User: A tryptophan stands out beside a histidine in a loop of this target, a DUF2829 domain-containing protein. How does my antibody Fv meet it?

Target: MNFASALFSLKRGHKIKRKHWAGWWELDGNEVMMHCYDGRVINIRDSEDITYTIENMACDDWTIADNYGAKGEI

Starting Fv: VH: QVQLVQSGAEVKKPGASVKVSCKASGYTLTSLIMNWMRQAPGQGLEWMGWIFPSRGSTTYADKFQGRVTFTLDTSISTAYMELSRLRSDDTAVYYCARELDPHIIGILGKWGQGTLVTVSS VL: DVVMTQSPLSLPVTLGQPASISCRSSQSLLDSNGISLLHWYLQKPGQSPQLLIYLASNRLWGVPDRFSGSGSGTDFTLKISRVEAEDVGVYYCMQALQRPYTFGQGTKLEIK

Here is the predicted structure of the unmutated complex.
Amino acid sequence: MNFASALFSLKRGHKIKRKHWAGWWELDGNEVMMHCYDGRVINIRDSEDITYTIENMACDDWTIADNYGAKGEI
Amino acid sequence: QVQLVQSGAEVKKPGASVKVSCKASGYTLTSLIMNWMRQAPGQGLEWMGWIFPSRGSTTYADKFQGRVTFTLDTSISTAYMELSRLRSDDTAVYYCARELDPHIIGILGKWGQGTLVTVSS
Amino acid sequence: DVVMTQSPLSLPVTLGQPASISCRSSQSLLDSNGISLLHWYLQKPGQSPQLLIYLASNRLWGVPDRFSGSGSGTDFTLKISRVEAEDVGVYYCMQALQRPYTFGQGTKLEIK
């Protein structure tokens, strides 16, 4: 799905990810939290490369990741 | 903007060691895996390994195991590659490259400019 | 180790004409999600490599849309629809499914 559709799902409390990711994005209150492949959880506002992070929003391979969790995902 | 600036060219004798630096700016050095590659003159690229800062670990390609060490100095945002017991076939341009994405491993998004190491007697 | 084989190794092309570079792996590059862990880099003369295409077909932001990647599993192709002078250099495929990461031999693209 495109990001507009993924964002709608995110706002309804779903985890969203690009198809290839081991990690995902989810809401914590009003904040978008990035779940990294190494188990770190980073507020998207604190992304080390915010331009690249935002460029992911131009992609159309987003999917729902509700079955993705911290255990055994790598 | 993210930049990786490597140390200058070096000339070494066989049996010596070399330590190449890779200074990071525009991101926190410990936030992503740092890879090291080399390229012999007129040849292709060879992966040497990585340093995985969030796990406090290193991985070296078997070819370099026992001769190479990767370290970080976070106080000056610098990664290091040290190669010991140099041979003439270690003559190459050495590259650092930061991974692109914290959600998936293996994509070498930003490369340093390279450091020529010449090993000759 | 996974062996990456590129063809051709030398690719002279007329400006404005298409170019196609093949990359084949000695084993499947599919991960558990069915994604091929194959990336393309360009090394322009006198420069370090730069990422063009990641995960077989995803164009990095800022890479012109005349570049496209395709393929899955063991067979991959990089295409340039209309070659420009700035496209000159050596193209490498790289697999990242398993360590050590391995590169193809490179394909040198030149304007003839």

Model: That is target Trp21, contacted by heavy Asp101 and His103 in CDR-H3. Numbering is sequential along each chain. Structures and effects alike come from computational assessment of the interface, not from experiment. Each design is compared with the reference, the best so far.

User: What does asparagine in place of heavy Thr28 do?

Model: Affinity is expected to hold steady, and the swap is not kept. This CDR-H1 position loses its side-chain hydrogen bond to target Glu48 but retains the backbone one, suggesting the hydroxyl is dispensable.

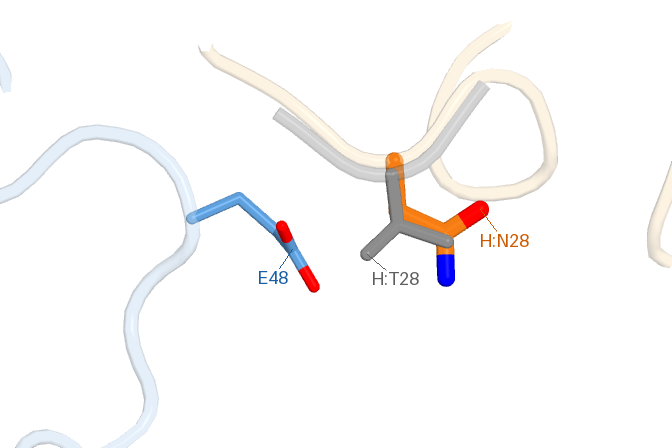
Asparagine (orange) in place of heavy Thr28 (gray), with target Glu48 (blue). Dashes in these pictures mark polar contacts in a single prediction; a bond that most other predictions lack is treated as absent in the text.

User: And valine in place of light Asn33?

Model: That is expected to reduce affinity, so asparagine stays. It only grazes target Tyr68 from CDR-L1, and the valine design cannot be placed reliably, leaving the loss unexplained.

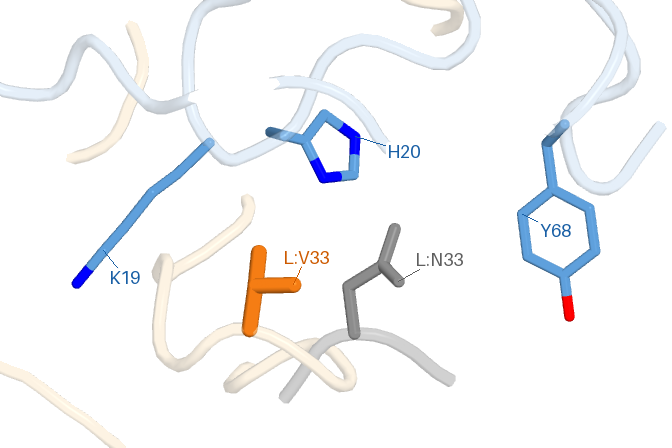
Valine in place of light Asn33, with target Lys19, His20 and Tyr68.

User: What about tryptophan in place of heavy His103?

Model: Reduced affinity is expected, and the reference stands. Histidine nestles against target Trp21, Gly23, Trp25 and Met34, hydrogen-bonds to Trp25, and pairs backbones with Ala22 and Gly23. Tryptophan may be too bulky for this pocket, though its modelled position is uncertain.

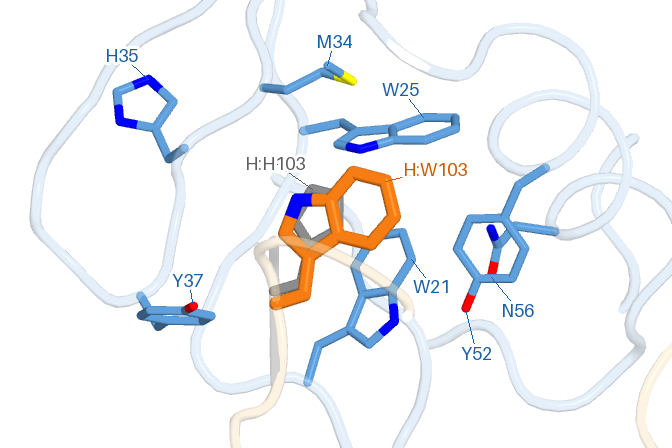
Tryptophan in place of heavy His103, with target Trp21, Trp25 and Met34.

User: Asparagine in place of light Tyr54?

Model: This framework swap is expected to reduce affinity and is dropped. Tyrosine hydrogen-bonds to target Arg18, but without a dependable structure for the asparagine design, the cause remains open.

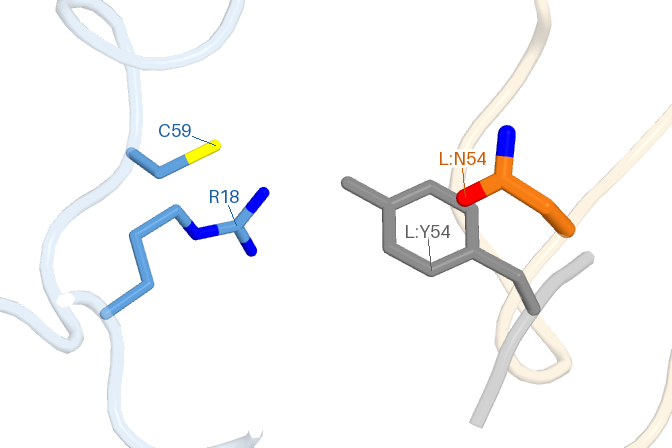
Asparagine in place of light Tyr54, with target Arg18 and Cys59.

User: How does isoleucine in place of heavy Ser31 fare?

Model: It is expected to enhance affinity, and this design becomes the reference. Serine, in CDR-H1, touches target Glu48 and bonds through its backbone to Arg40. Isoleucine preserves both contacts, adds packing against target Ile42 and Ser47, and makes a backbone hydrogen bond to Glu48.

The backbones of heavy Thr30 and Leu32 also engage target Glu48, while that of heavy Thr28 lets go and a few contacts elsewhere disappear. The larger hydrophobic side chain may seat the loop better.

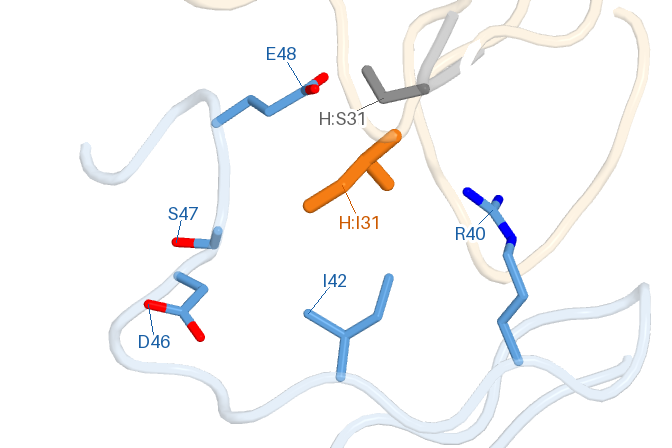
Isoleucine in place of heavy Ser31, with target Arg40, Ile42, Ser47 and Glu48.

User: Asparagine in place of heavy Phe52?

Model: Expected affinity is about the same, so phenylalanine remains. Its packing against target Asp38 and Arg40 gives way to hydrogen bonds with both, apparently an even trade where CDR-H2 meets this charged patch.

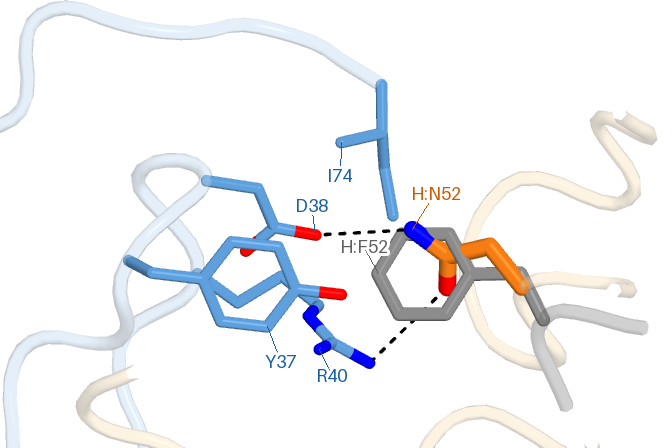
Asparagine in place of heavy Phe52, with target Tyr37, Asp38 and Arg40.

User: What happens with tryptophan in place of heavy Ile105?

Model: The swap is expected to reduce affinity and is set aside. Either residue rests against target Tyr37, but heavy Phe52 and Ser54 lose contacts with target Arg40, and heavy Arg55 loses its salt bridge to target Asp38. Extra bulk in CDR-H3 may shift CDR-H2.

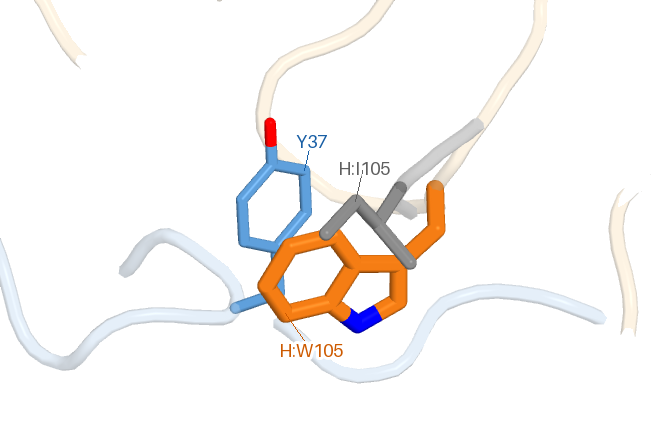
Tryptophan in place of heavy Ile105, with target Tyr37.

User: And tyrosine in place of heavy Arg55?

Model: Enhanced affinity is expected, so the swap joins heavy Ile31 in the reference. From CDR-H2, arginine forms a salt bridge with target Asp38 and bonds to its backbone. Tyrosine hydrogen-bonds to that aspartate and lies against both it and target Arg40. A neutral ring plausibly suits these opposite charges better than another positive charge. Heavy Ser54 and Arg98 also gain packing, against target Arg40 and Asp49 respectively.

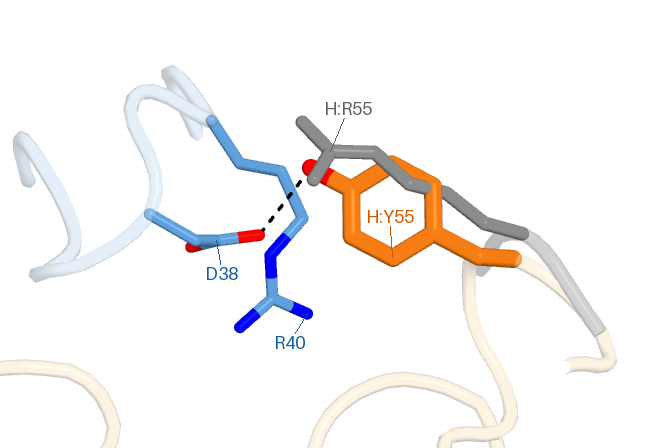
Tyrosine in place of heavy Arg55, with target Asp38 and Arg40.

User: Phenylalanine in place of heavy Ile105?

Model: This is expected to reduce affinity sharply, so isoleucine stays. The ring keeps target Tyr37 and reaches Ile74, yet despite other new contacts, hydrogen bonds vanish from heavy Leu32 to target Glu48 and from heavy Tyr55 to target Asp38. As with tryptophan, an aromatic here seems to unsettle neighbouring loops.

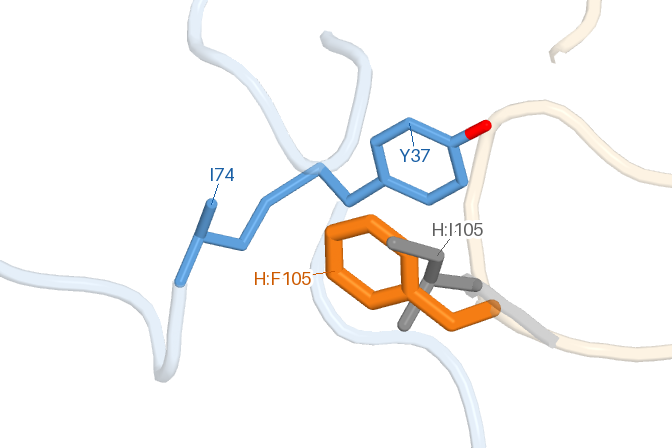
Phenylalanine in place of heavy Ile105, with target Tyr37 and Ile74.

User: What about serine in place of light Tyr54?

Model: Little change in affinity is expected, and the reference stands. Tyrosine bonds to target Arg18 and touches His20, whereas serine makes no lasting contact. Losing those interactions is therefore unlikely to explain the asparagine result by itself.

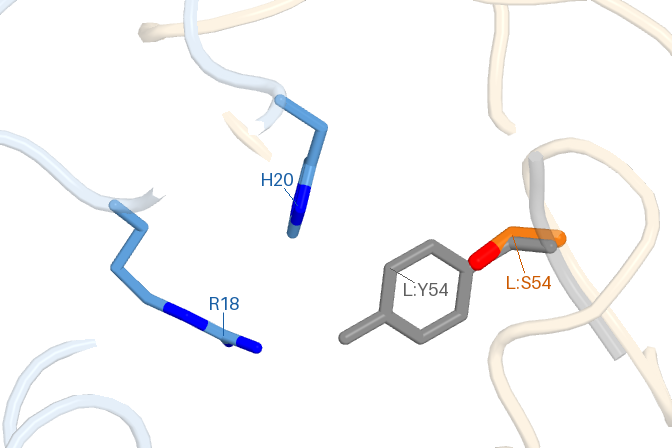
Serine in place of light Tyr54, with target Arg18 and His20.

User: Tyrosine in place of heavy Ile31?

Model: The prediction is similar affinity, so isoleucine carries on. Tyrosine preserves the backbone bonds to target Arg40 and Glu48 and the packing against Ile42. It also touches target Ser47 and bonds to the Glu48 backbone, without evident benefit.

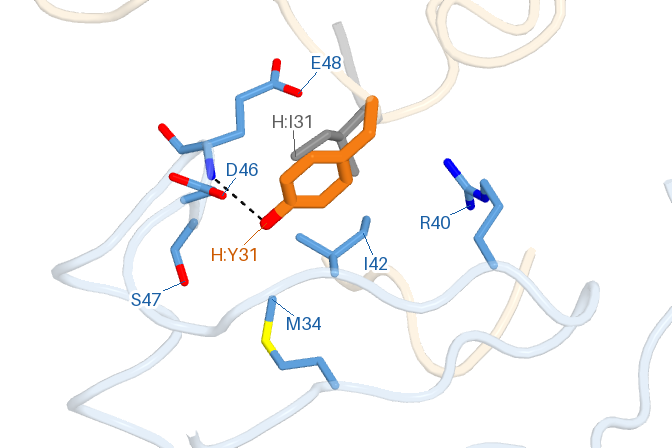
Tyrosine in place of heavy Ile31, with target Arg40, Ile42, Ser47 and Glu48.

User: How about proline in place of heavy Leu108, together with asparagine in place of light Ile35?

Model: The pair is expected to enhance affinity, and both enter the reference. In CDR-L1, asparagine touches target His20 as isoleucine does, and its amide adds a hydrogen bond to that residue's backbone. Neither residue at heavy 108 makes sustained target contact, though proline might stiffen CDR-H3. The heavy Leu29 backbone also gains a bond to target Glu48. Neither swap can be credited alone.

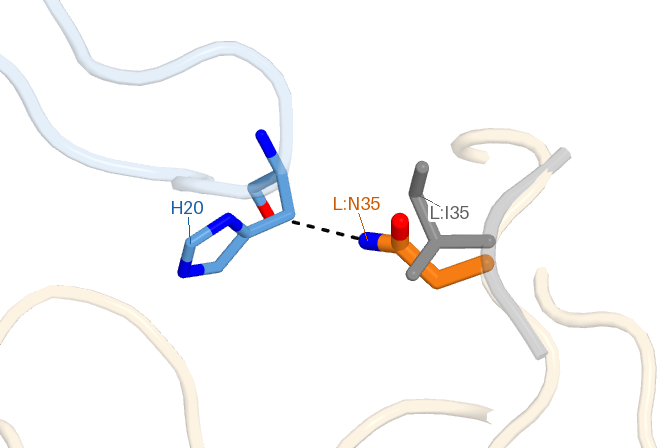
Asparagine in place of light Ile35, with target His20.

User: Histidine in place of heavy Leu29?

Model: Affinity is expected to stay level, and leucine is retained. Both bond to target Glu48 through the CDR-H1 backbone, which may be why the side chain matters little.

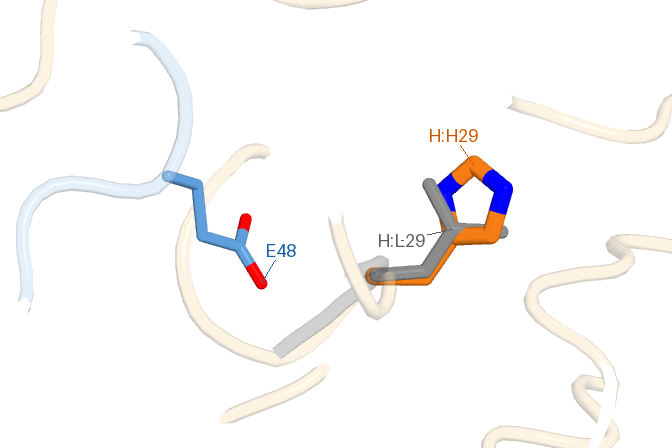
Histidine in place of heavy Leu29, with target Glu48.

User: And leucine in place of heavy Ile31?

Model: A large reduction in affinity is expected, so the swap is dropped. Leucine still contacts target Arg40 and Ile42 and reaches Asp46, but loses Glu48, as do heavy Tyr27, Leu29 and Thr30. Since the larger tyrosine is tolerated, shape probably matters more here than size or hydrophobicity.

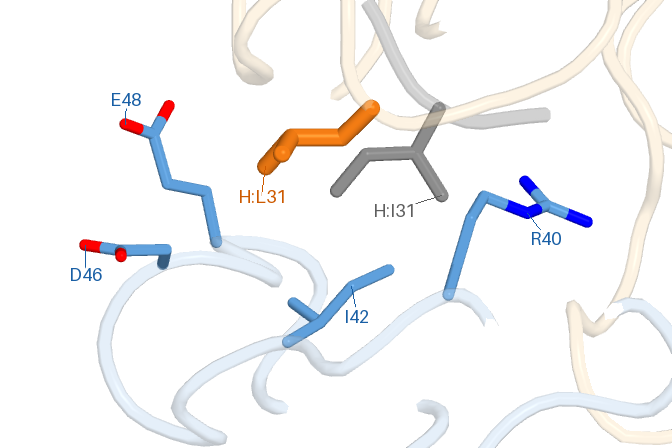
Leucine in place of heavy Ile31, with target Arg40, Ile42, Asp46 and Glu48.

User: What does arginine in place of heavy Tyr55 do?

Model: Reverting is expected to reduce affinity, so tyrosine stays. Arginine restores the salt bridge to target Asp38 but gives up packing against Arg40, and heavy Leu29 loses its bond to target Glu48. Covering both charged residues again appears preferable to pairing with one.

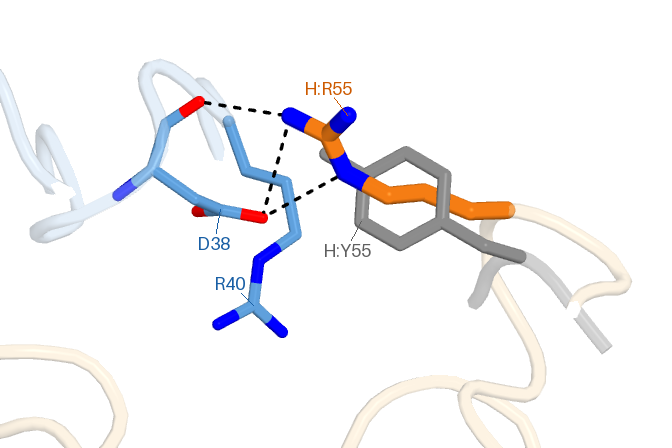
Arginine in place of heavy Tyr55, with target Asp38 and Arg40.

User: Which design is best overall?

Model: The one with heavy Ile31, Tyr55 and Pro108 and light Asn35. Together these swaps are expected to enhance affinity greatly over the start, and the interface is modelled with confidence.

Its sequence: VH: QVQLVQSGAEVKKPGASVKVSCKASGYTLTILIMNWMRQAPGQGLEWMGWIFPSYGSTTYADKFQGRVTFTLDTSISTAYMELSRLRSDDTAVYYCARELDPHIIGIPGKWGQGTLVTVSS VL: DVVMTQSPLSLPVTLGQPASISCRSSQSLLDSNGNSLLHWYLQKPGQSPQLLIYLASNRLWGVPDRFSGSGSGTDFTLKISRVEAEDVGVYYCMQALQRPYTFGQGTKLEIK

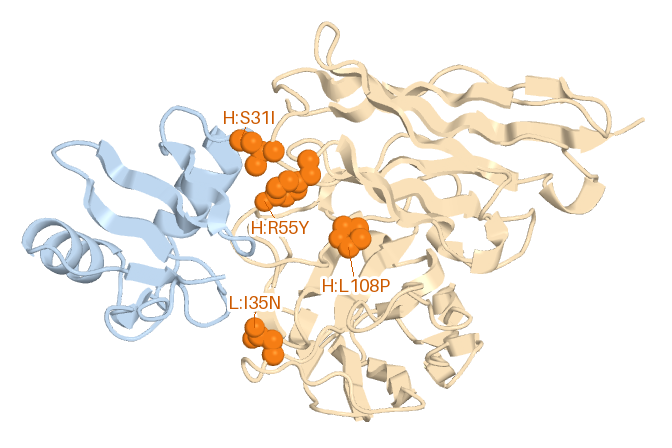
The whole complex, with the target pale blue, the binder pale orange and side chains that differ from the start as orange spheres.

User: What does this target want from a binder?

Model: The predictions favor a CDR-H1 backbone gathered around target Glu48, with isoleucine or tyrosine at heavy 31 against target Ile42. They prefer a neutral, hydrogen-bonding ring at heavy 55, across target Asp38 and Arg40. In CDR-H3, they favor keeping heavy His103 against target Trp21 and Trp25, and the aliphatic heavy Ile105 beside target Tyr37. Polar light Asn35 at target His20 is supported only together with heavy Pro108.

They count against leucine at heavy 31, arginine at heavy 55, tryptophan at heavy 103, large aromatics at heavy 105, valine at light 33 and asparagine at light 54. An added local contact is not expected to help when the neighbouring loops lose their hold.